# A minibinder for a Burkholderiales heavy metal transporter

The site on this heavy metal transporter from Burkholderiales poses a mixed chemical problem. An exposed strand edge offers backbone hydrogen bonds, while the surfaces beside it intersperse nonpolar side chains with charged ones. A binder has to pair with that edge and suit both flanks.

Target sequence, possibly a single domain: MIKLSIPDMSCGHCAGVITKTIKELDHDAVIAFDMPARTALLNTTAAQERVVASLADAGYPATVAR

Starting binder, 89 residues: GIEVEIQNIDPNMSDEEIENFLVSKAKKVLKEFGFDPSDFKFDLEQEDRDRYYMLGISRKSGEPFDSPERPISEEKRDALLEKLMELNQ

A model of the two together, with the target as the first chain:
Amino acid sequence: MIKLSIPDMSCGHCAGVITKTIKELDHDAVIAFDMPARTALLNTTAAQERVVASLADAGYPATVAR
Amino acid sequence: GIEVEIQNIDPNMSDEEIENFLVSKAKKVLKEFGFDPSDFKFDLEQEDRDRYYMLGISRKSGEPFDSPERPISEEKRDALLEKLMELNQ
Repeated sequence: MIKLSIPDMSCGHCAGVITKTIKELDHDAVIAFDMPARTALLNTTAAQERVVASLADAGYPATVAR
Repeated sequence: GIEVEIQNIDPNMSDEEIENFLVSKAKKVLKEFGFDPSDFKFDLEQEDRDRYYMLGISRKSGEPFDSPERPISEEKRDALLEKLMELNQ
């Protein structure tokens, strides 16, 4: 379980783009979003660095929020 | 509000059956965490190409899940989201 901070996530459309980006890496990934906090919880087998890189490429730079 | 991605829905269920099933499960989780489910609204949106749903959960008042009068810890908030993600199982 990874917690991501995604400061540029401002709307439901953003959550959809982020979900699609992650599903392309891992079709079985499970995602939940906290929109006011601009964070997401992610359960995936994809490498953390690949997730962050792919989100940045999609326009959503993310950091791991520990 | 929060948004939860939901997959693995029985393809034989109608849209109404899917919504009722997911909303019922989400209400149980909210009650388990000490929330009153009647304070919340639920929005289910189907994604056209990937055959998954986005379940939106937010207070009817428009206020965040926590408030200055009734704060919840980051741990409890994360645990709530984790429990809702289990609806995919």

All structures and binding outcomes here are predictions, with no affinity measurements behind them. Each design is compared with the parent, the best design so far. Mutated positions belong to the binder, and the residues they contact belong to the target.

## The strand edge and its flanks

The first design puts serine in place of Val4 and asparagine in place of Glu5, in the binder's first strand. Val4 rests on Ala32, while Glu5 forms a salt bridge with Lys23 and pairs with the Ile31 backbone. With these mutations, binding would probably be compromised. Asn5 keeps the pairing and reaches Thr19, but the salt bridge is gone and Ser4 only grazes the target. Either loss could matter.

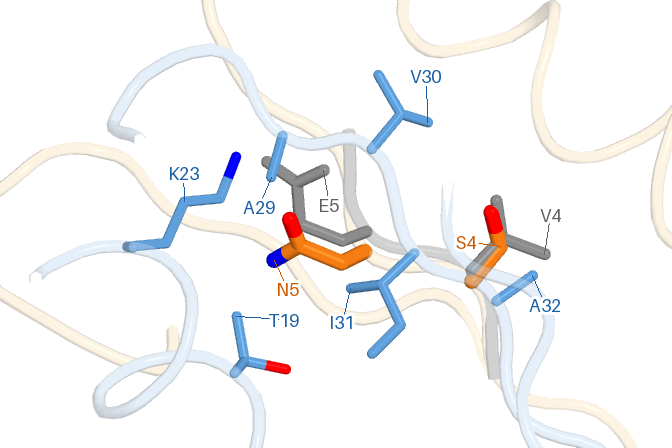
Glu5 to asparagine and Val4 to serine near Thr19, Lys23, Ile31 and Ala32, with old side chains gray, new ones orange and target residues blue. These views use one predicted model apiece and draw its polar contacts as dashes; the text goes by what most predictions agree on, which may be fewer bonds.

On the binder's second helix, leucine goes in place of Met85 and valine in place of Asn88. Met85 covers Met1, Val30, Ile31, Ala32 and Leu41, and Asn88 touches Val30. The pair is predicted to be unfavorable for binding. Leu85 covers the same patch, but Val88 has no lasting contact, and the binder's Val4 and Tyr52 lose their packing. The fit may have shifted.

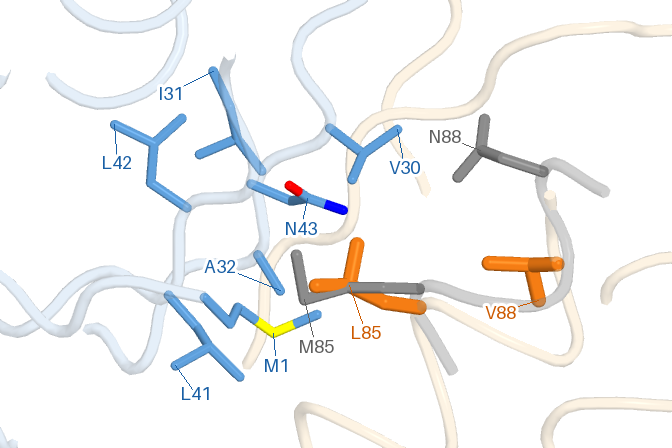
Met85 to leucine and Asn88 to valine, with target Met1, Val30, Ile31, Ala32 and Leu41.

Next comes leucine in place of Glu5, the partner of Lys23, with tryptophan in place of Tyr52, which touches Thr19 from the third strand. Basically, this pushes predicted binding upward. Leu5 keeps the backbone pairing and packs against Thr19, Lys23 and Ile31, while Trp52 spans Thr19, Lys20 and Lys23. Lysine has a long hydrocarbon stem, so nonpolar cover plausibly outweighs the lost salt bridge. Both mutations enter the parent.

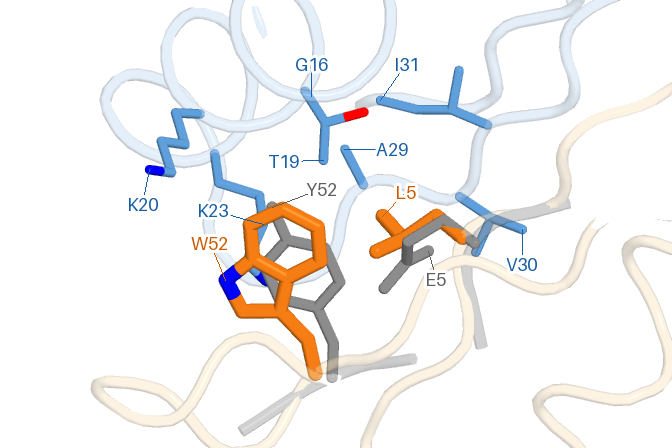
Glu5 to leucine and Tyr52 to tryptophan beside target Thr19, Lys20, Lys23 and Ile31.

Serine in place of Gly1, whose backbone bonds to Met35, comes with valine in place of Glu63, a loop residue without steady target contact. If both were made, binding would probably be improved. Ser1 keeps the bond, Val63 stays clear of the target, and the binder's Asp66 now touches Pro36. The mutated residues' contacts do not explain the gain. Both are carried forward.

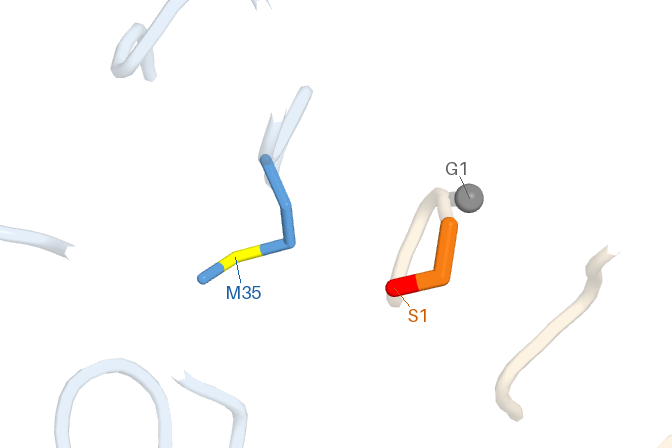
Gly1 to serine beside target Met35.

Methionine goes in place of Glu3, which pairs with the Phe33 backbone and lies against Phe33 and Met35. This mutation is favorable for predicted binding. Met3 keeps those contacts and extends to Gly12 and Ala15 on the target's helix. A flexible, uncharged chain likely suits this nonpolar recess better than a carboxylate, which is costly to strip of water. Met3 joins the parent.

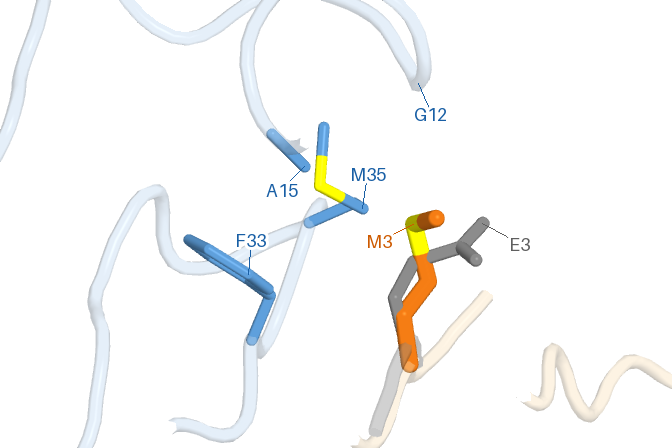
Glu3 to methionine among target Gly12, Ala15, Phe33 and Met35.

## The face of the target's helix

Leucine in place of Met54, which packs on Thr19 and Phe33, is combined with glutamine in place of Glu69, a loop residue away from the target. In essence, the pair pushes modelled binding downward. Leu54 trades both partners for Ala15, and Gln69 makes no steady contact. Losing Phe33 is a possible cause, though this design cannot separate the mutations.

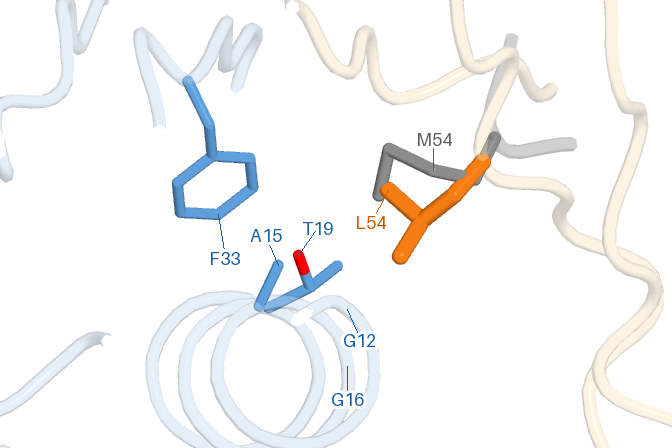
Met54 to leucine near target Ala15, Thr19 and Phe33.

Leucine in place of Met54 returns, now with methionine in place of Trp52, which spans Thr19, Lys20 and Lys23. With this combination, binding would probably be about unchanged. Met52 touches only Lys23, while Leu54 this time keeps Phe33. That retained contact may help, but it is unclear why the reduced packing costs so little. The parent stays.

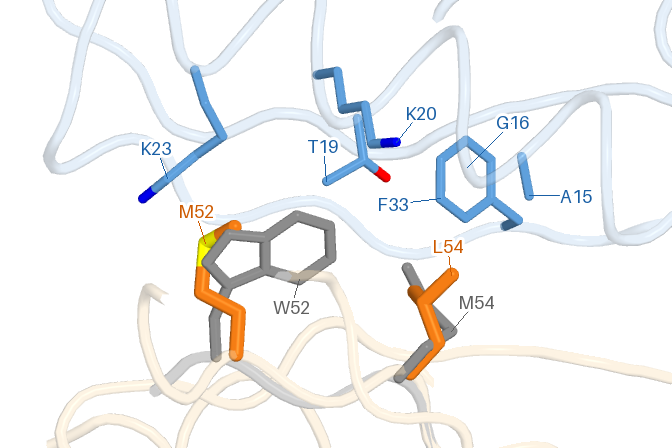
Met54 to leucine and Trp52 to methionine, with target Thr19, Lys20, Lys23 and Phe33.

Serine in place of Leu5 accompanies alanine in place of Glu82. In this parent Leu5 lies against Thr19 and Ile31, and Glu82 just brushes Met1 and Leu41. The mutations are expected to be unfavorable for binding. Ser5 adds a hydrogen bond to the Ile31 backbone but gives up the packing, while Ala82 remains marginal. Together with the asparagine design, this suggests that position 5 prefers nonpolar bulk.

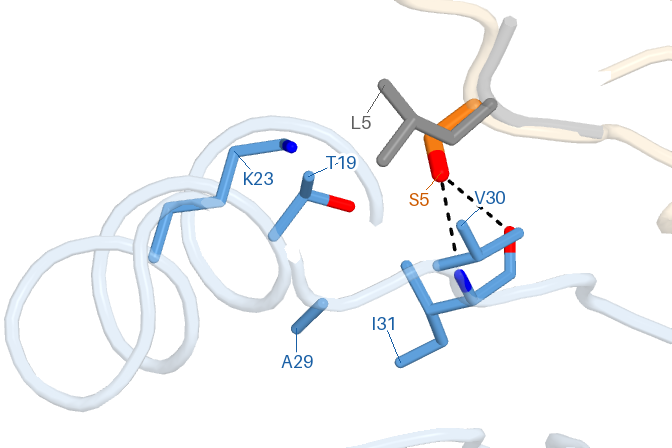
Leu5 to serine near target Thr19, Lys23 and Ile31.

## The rim of the interface

In the binder's loops, glutamine goes in place of Asp50, which grazes His27, and arginine in place of Asp66, which rests on Pro36. Basically, these push predicted binding far downward. Neither new side chain holds a target contact. The shift toward positive charge could be responsible, since the small contacts lost hardly explain such a drop.

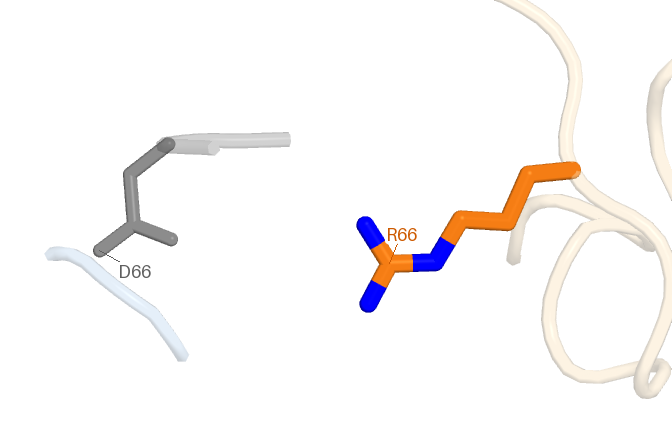
Asp66 to arginine, with the old binder laid onto the new pose and no target residue near enough to draw.

Glutamate in place of Asp50, the neighbor of His27, is tested alone. If it were made, binding would probably be compromised. Glu50 has no steady contact. Because the charge is unchanged, the loop may depend on aspartate's shorter geometry.

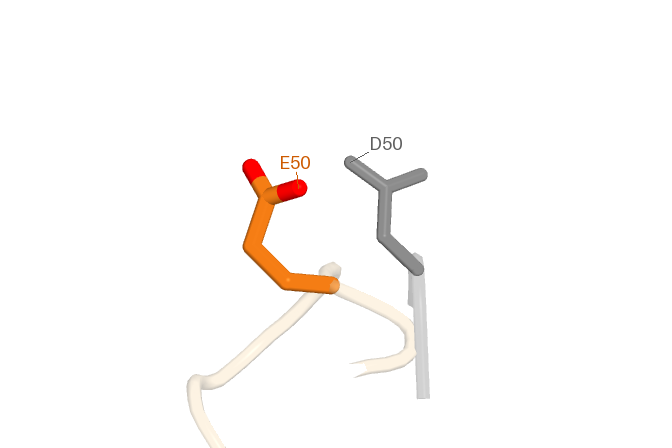
Asp50 to glutamate, with the old binder overlaid on the new pose and no target residue in range.

Isoleucine goes in place of Leu87, a second-helix residue with no lasting target contact. The mutation is computed to be unfavorable for binding. Ile87 makes no contact either, yet the binder's Val4 and Asp66 lose Ala32 and Pro36. Branching near the backbone suits helices less well, so the effect may be indirect.

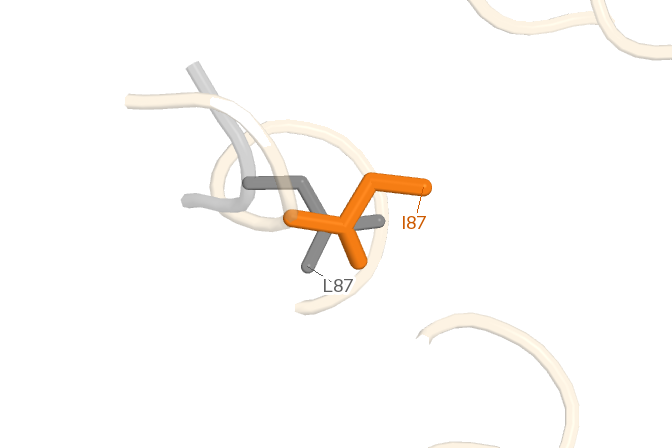
Leu87 to isoleucine, with no target residue close enough to show.

## Around the target's Phe33 and Asp34

Leucine in place of Met3, which reaches Gly12 and Ala15, is paired with histidine in place of Arg77, which forms a salt bridge with Asp34. Overall, this pushes expected binding downward. Leu3 retains Phe33 and Met35 but falls short of the helix, and His77 offers Asp34 a hydrogen bond instead of the salt bridge. Both changes could contribute.

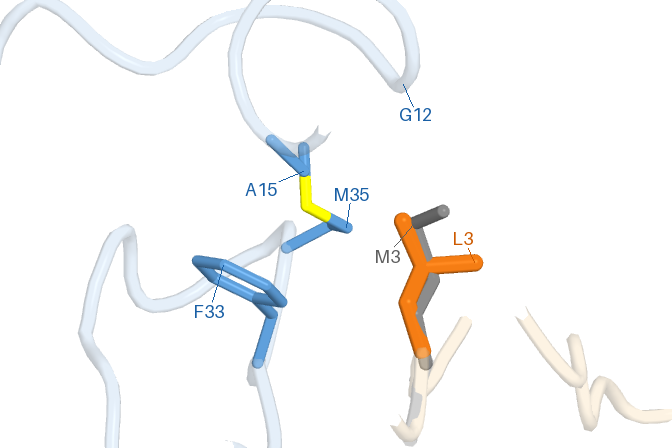
Met3 to leucine, with target Gly12, Ala15, Phe33 and Met35.

Tyrosine goes in place of Met3 in the same recess, and tryptophan in place of Asp66, beside Pro36. With these aromatics, binding would probably be weaker. Tyr3 touches Gly12, Phe33 and Met35 but misses Ala15. Trp66 keeps Pro36 and hydrogen-bonds to Asp34, while the binder's Arg77 loses its packing there. The rings may fit poorly despite the added bond.

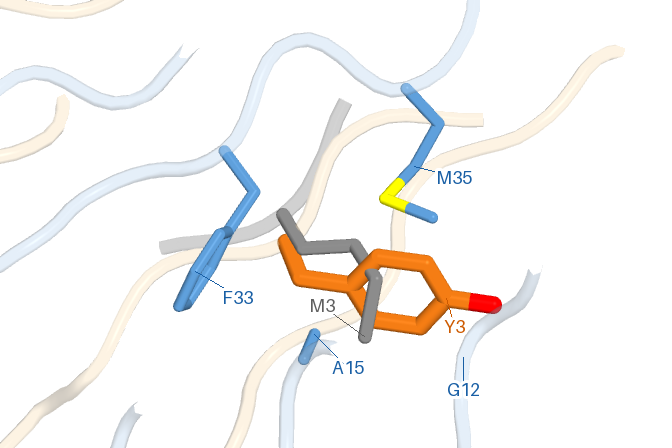
Tyrosine replacing Met3 near target Gly12, Ala15, Phe33 and Met35.

Glutamine in place of Glu69, which has no steady target contact, now appears alone. It is unfavorable for predicted binding. Gln69 also stays clear, but the binder's Asp66, Glu74 and Arg77 lose packing on Pro36, Ala37 and Asp34, respectively. Glu69 may help position this stretch of the binder.

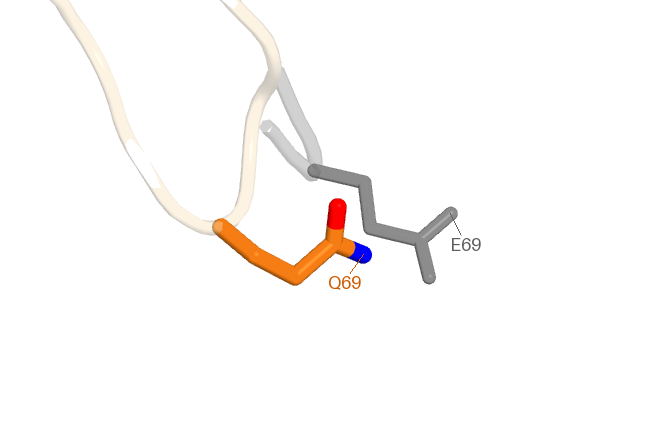
Glu69 to glutamine, with no target residue within drawing distance.

Leucine in place of Met54, which bridges Thr19 and Phe33, is also tested alone. Basically, it pushes computed binding downward. Leu54 contacts only Ala15, which the binder's Met3 loses. Both designs in which Leu54 leaves Phe33 fare worse, whereas the one retaining it holds level, so reaching that ring probably matters.

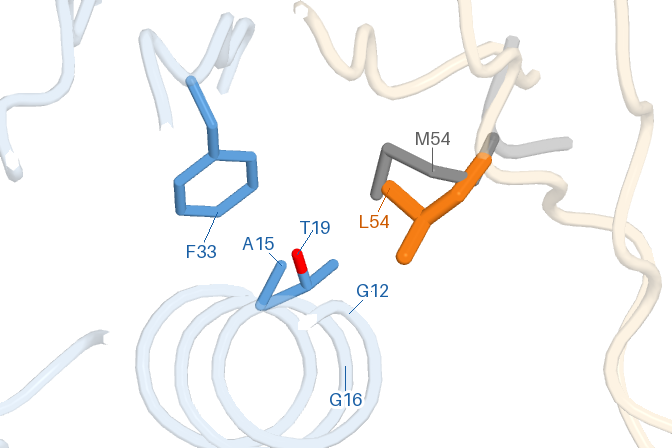
Leucine replacing Met54, with target Ala15, Thr19 and Phe33.

## The ends of the strand and outlying positions

Asparagine goes in place of Ser1, which bonds to the Met35 backbone. If this mutation were made, binding would probably be essentially untouched. Asn1 makes the same bond, as glycine does, consistent with a contact that needs only the main chain. Ser1 stays.

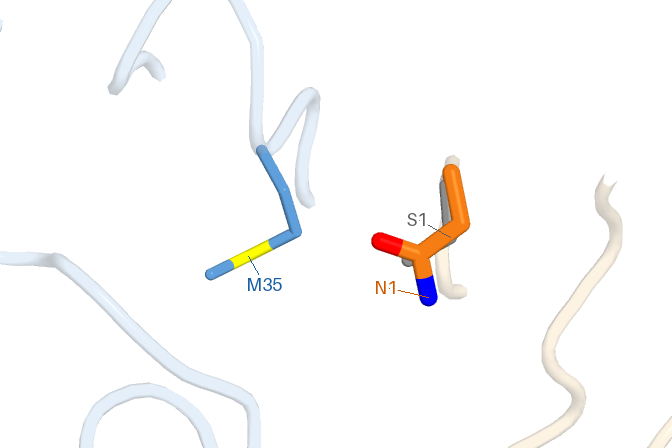
Ser1 to asparagine beside target Met35.

Lysine in place of Met3, in the recess by Ala15, comes with methionine in place of Asp66, on Pro36. The combination is modelled as unfavorable for binding. The binder's Lys3 keeps Gly12, Phe33 and Met35 but misses Ala15, and Met66 merely skims Asp34. A charge in the nonpolar recess is a plausible cost, though it is not tested alone.

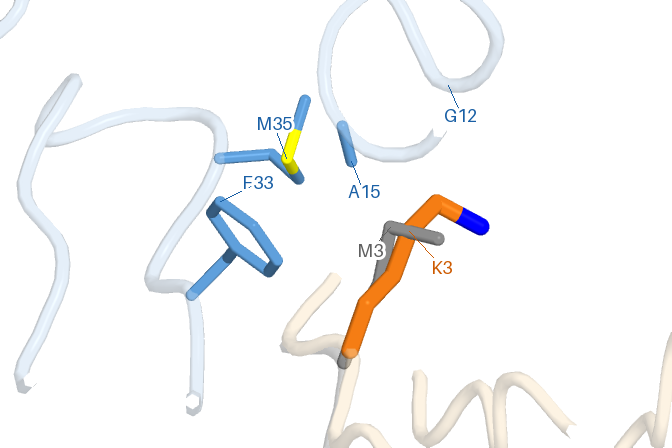
Met3 to lysine among target Gly12, Ala15, Phe33 and Met35.

Threonine in place of Gln7 accompanies glutamate in place of Asp50. Gln7 hydrogen-bonds to Lys23 and the backbones of Asp28 and Ala29, and Asp50 grazes His27. In essence, the pair pushes predicted binding sharply downward. Thr7 only brushes Lys23, as Glu50 does Lys20. Since Glu50 alone costs less, threonine's failure to reach those hydrogen-bond partners likely adds to the loss.

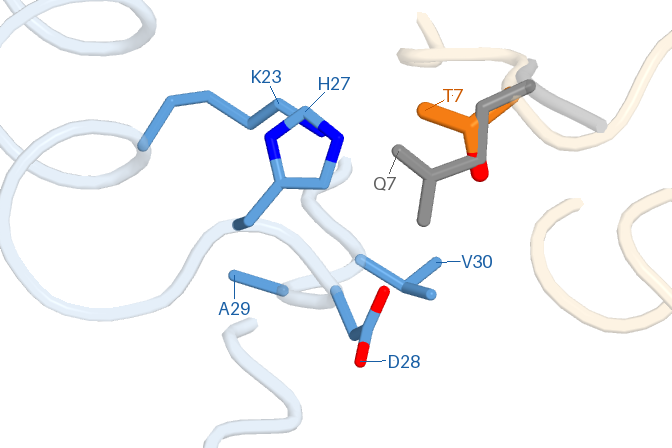
Gln7 to threonine near target Lys23, Asp28 and Ala29.

Phenylalanine goes in place of Arg59, a third-strand residue without steady target contact. With it, binding would probably be compromised. Phe59 does not engage the target either, while the binder's Glu74 and Arg77 lose packing on Ala37 and Asp34. Any effect appears indirect.

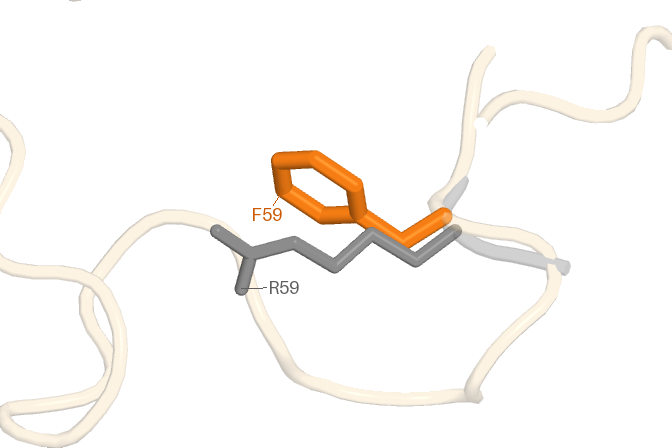
Arg59 to phenylalanine, with no target residue nearby to draw.

## What this target wants

The best design carries Ser1, Met3, Leu5, Trp52 and Val63. It is predicted to bind far better than the start, with a confidently modelled interface.

Final binder: SIMVLIQNIDPNMSDEEIENFLVSKAKKVLKEFGFDPSDFKFDLEQEDRDRWYMLGISRKSGVPFDSPERPISEEKRDALLEKLMELNQ

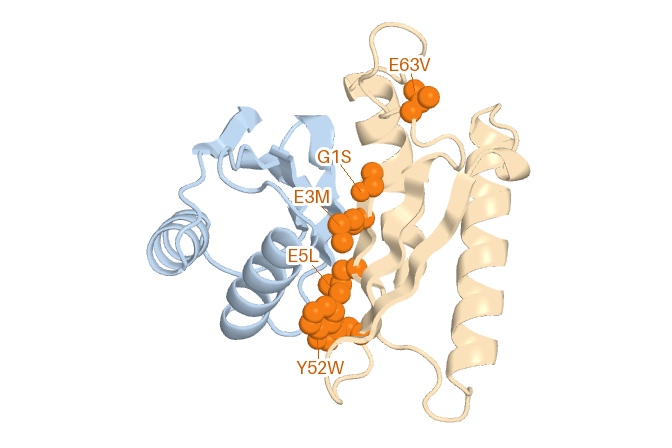
The final complex, with the target pale blue, the binder pale orange and side chains that differ from the start as orange spheres.

The predictions favor a binder strand whose positions 1, 3 and 5 pair with the backbones of the target's Met35, Phe33 and Ile31. Position 1 tolerates serine or asparagine. Position 3 does best with methionine, the only side chain tried there that reaches Ala15. Position 5 appears to want nonpolar bulk, and position 7 a polar side chain with glutamine's reach.

Against the target's helix, the models favor methionine at 54, touching Thr19 and Phe33. Tryptophan at 52 covers the lysine stems, although its separate contribution is unproven. On the other flank, the best design keeps Met85 on the nonpolar patch around Ala32 and Leu41, with salt bridges from Arg77 to the target's Asp34 and from Glu74 and Asp78 to its Lys3.

The predictions argue against small polar residues at 5, charge at 3 and shortening Gln7, though much of that evidence comes from paired mutations. They also favor keeping the binder's Asp50, Arg59, Asp66, Glu69 and Leu87: these touch the target little or not at all, yet every design that replaces one has weaker predicted binding.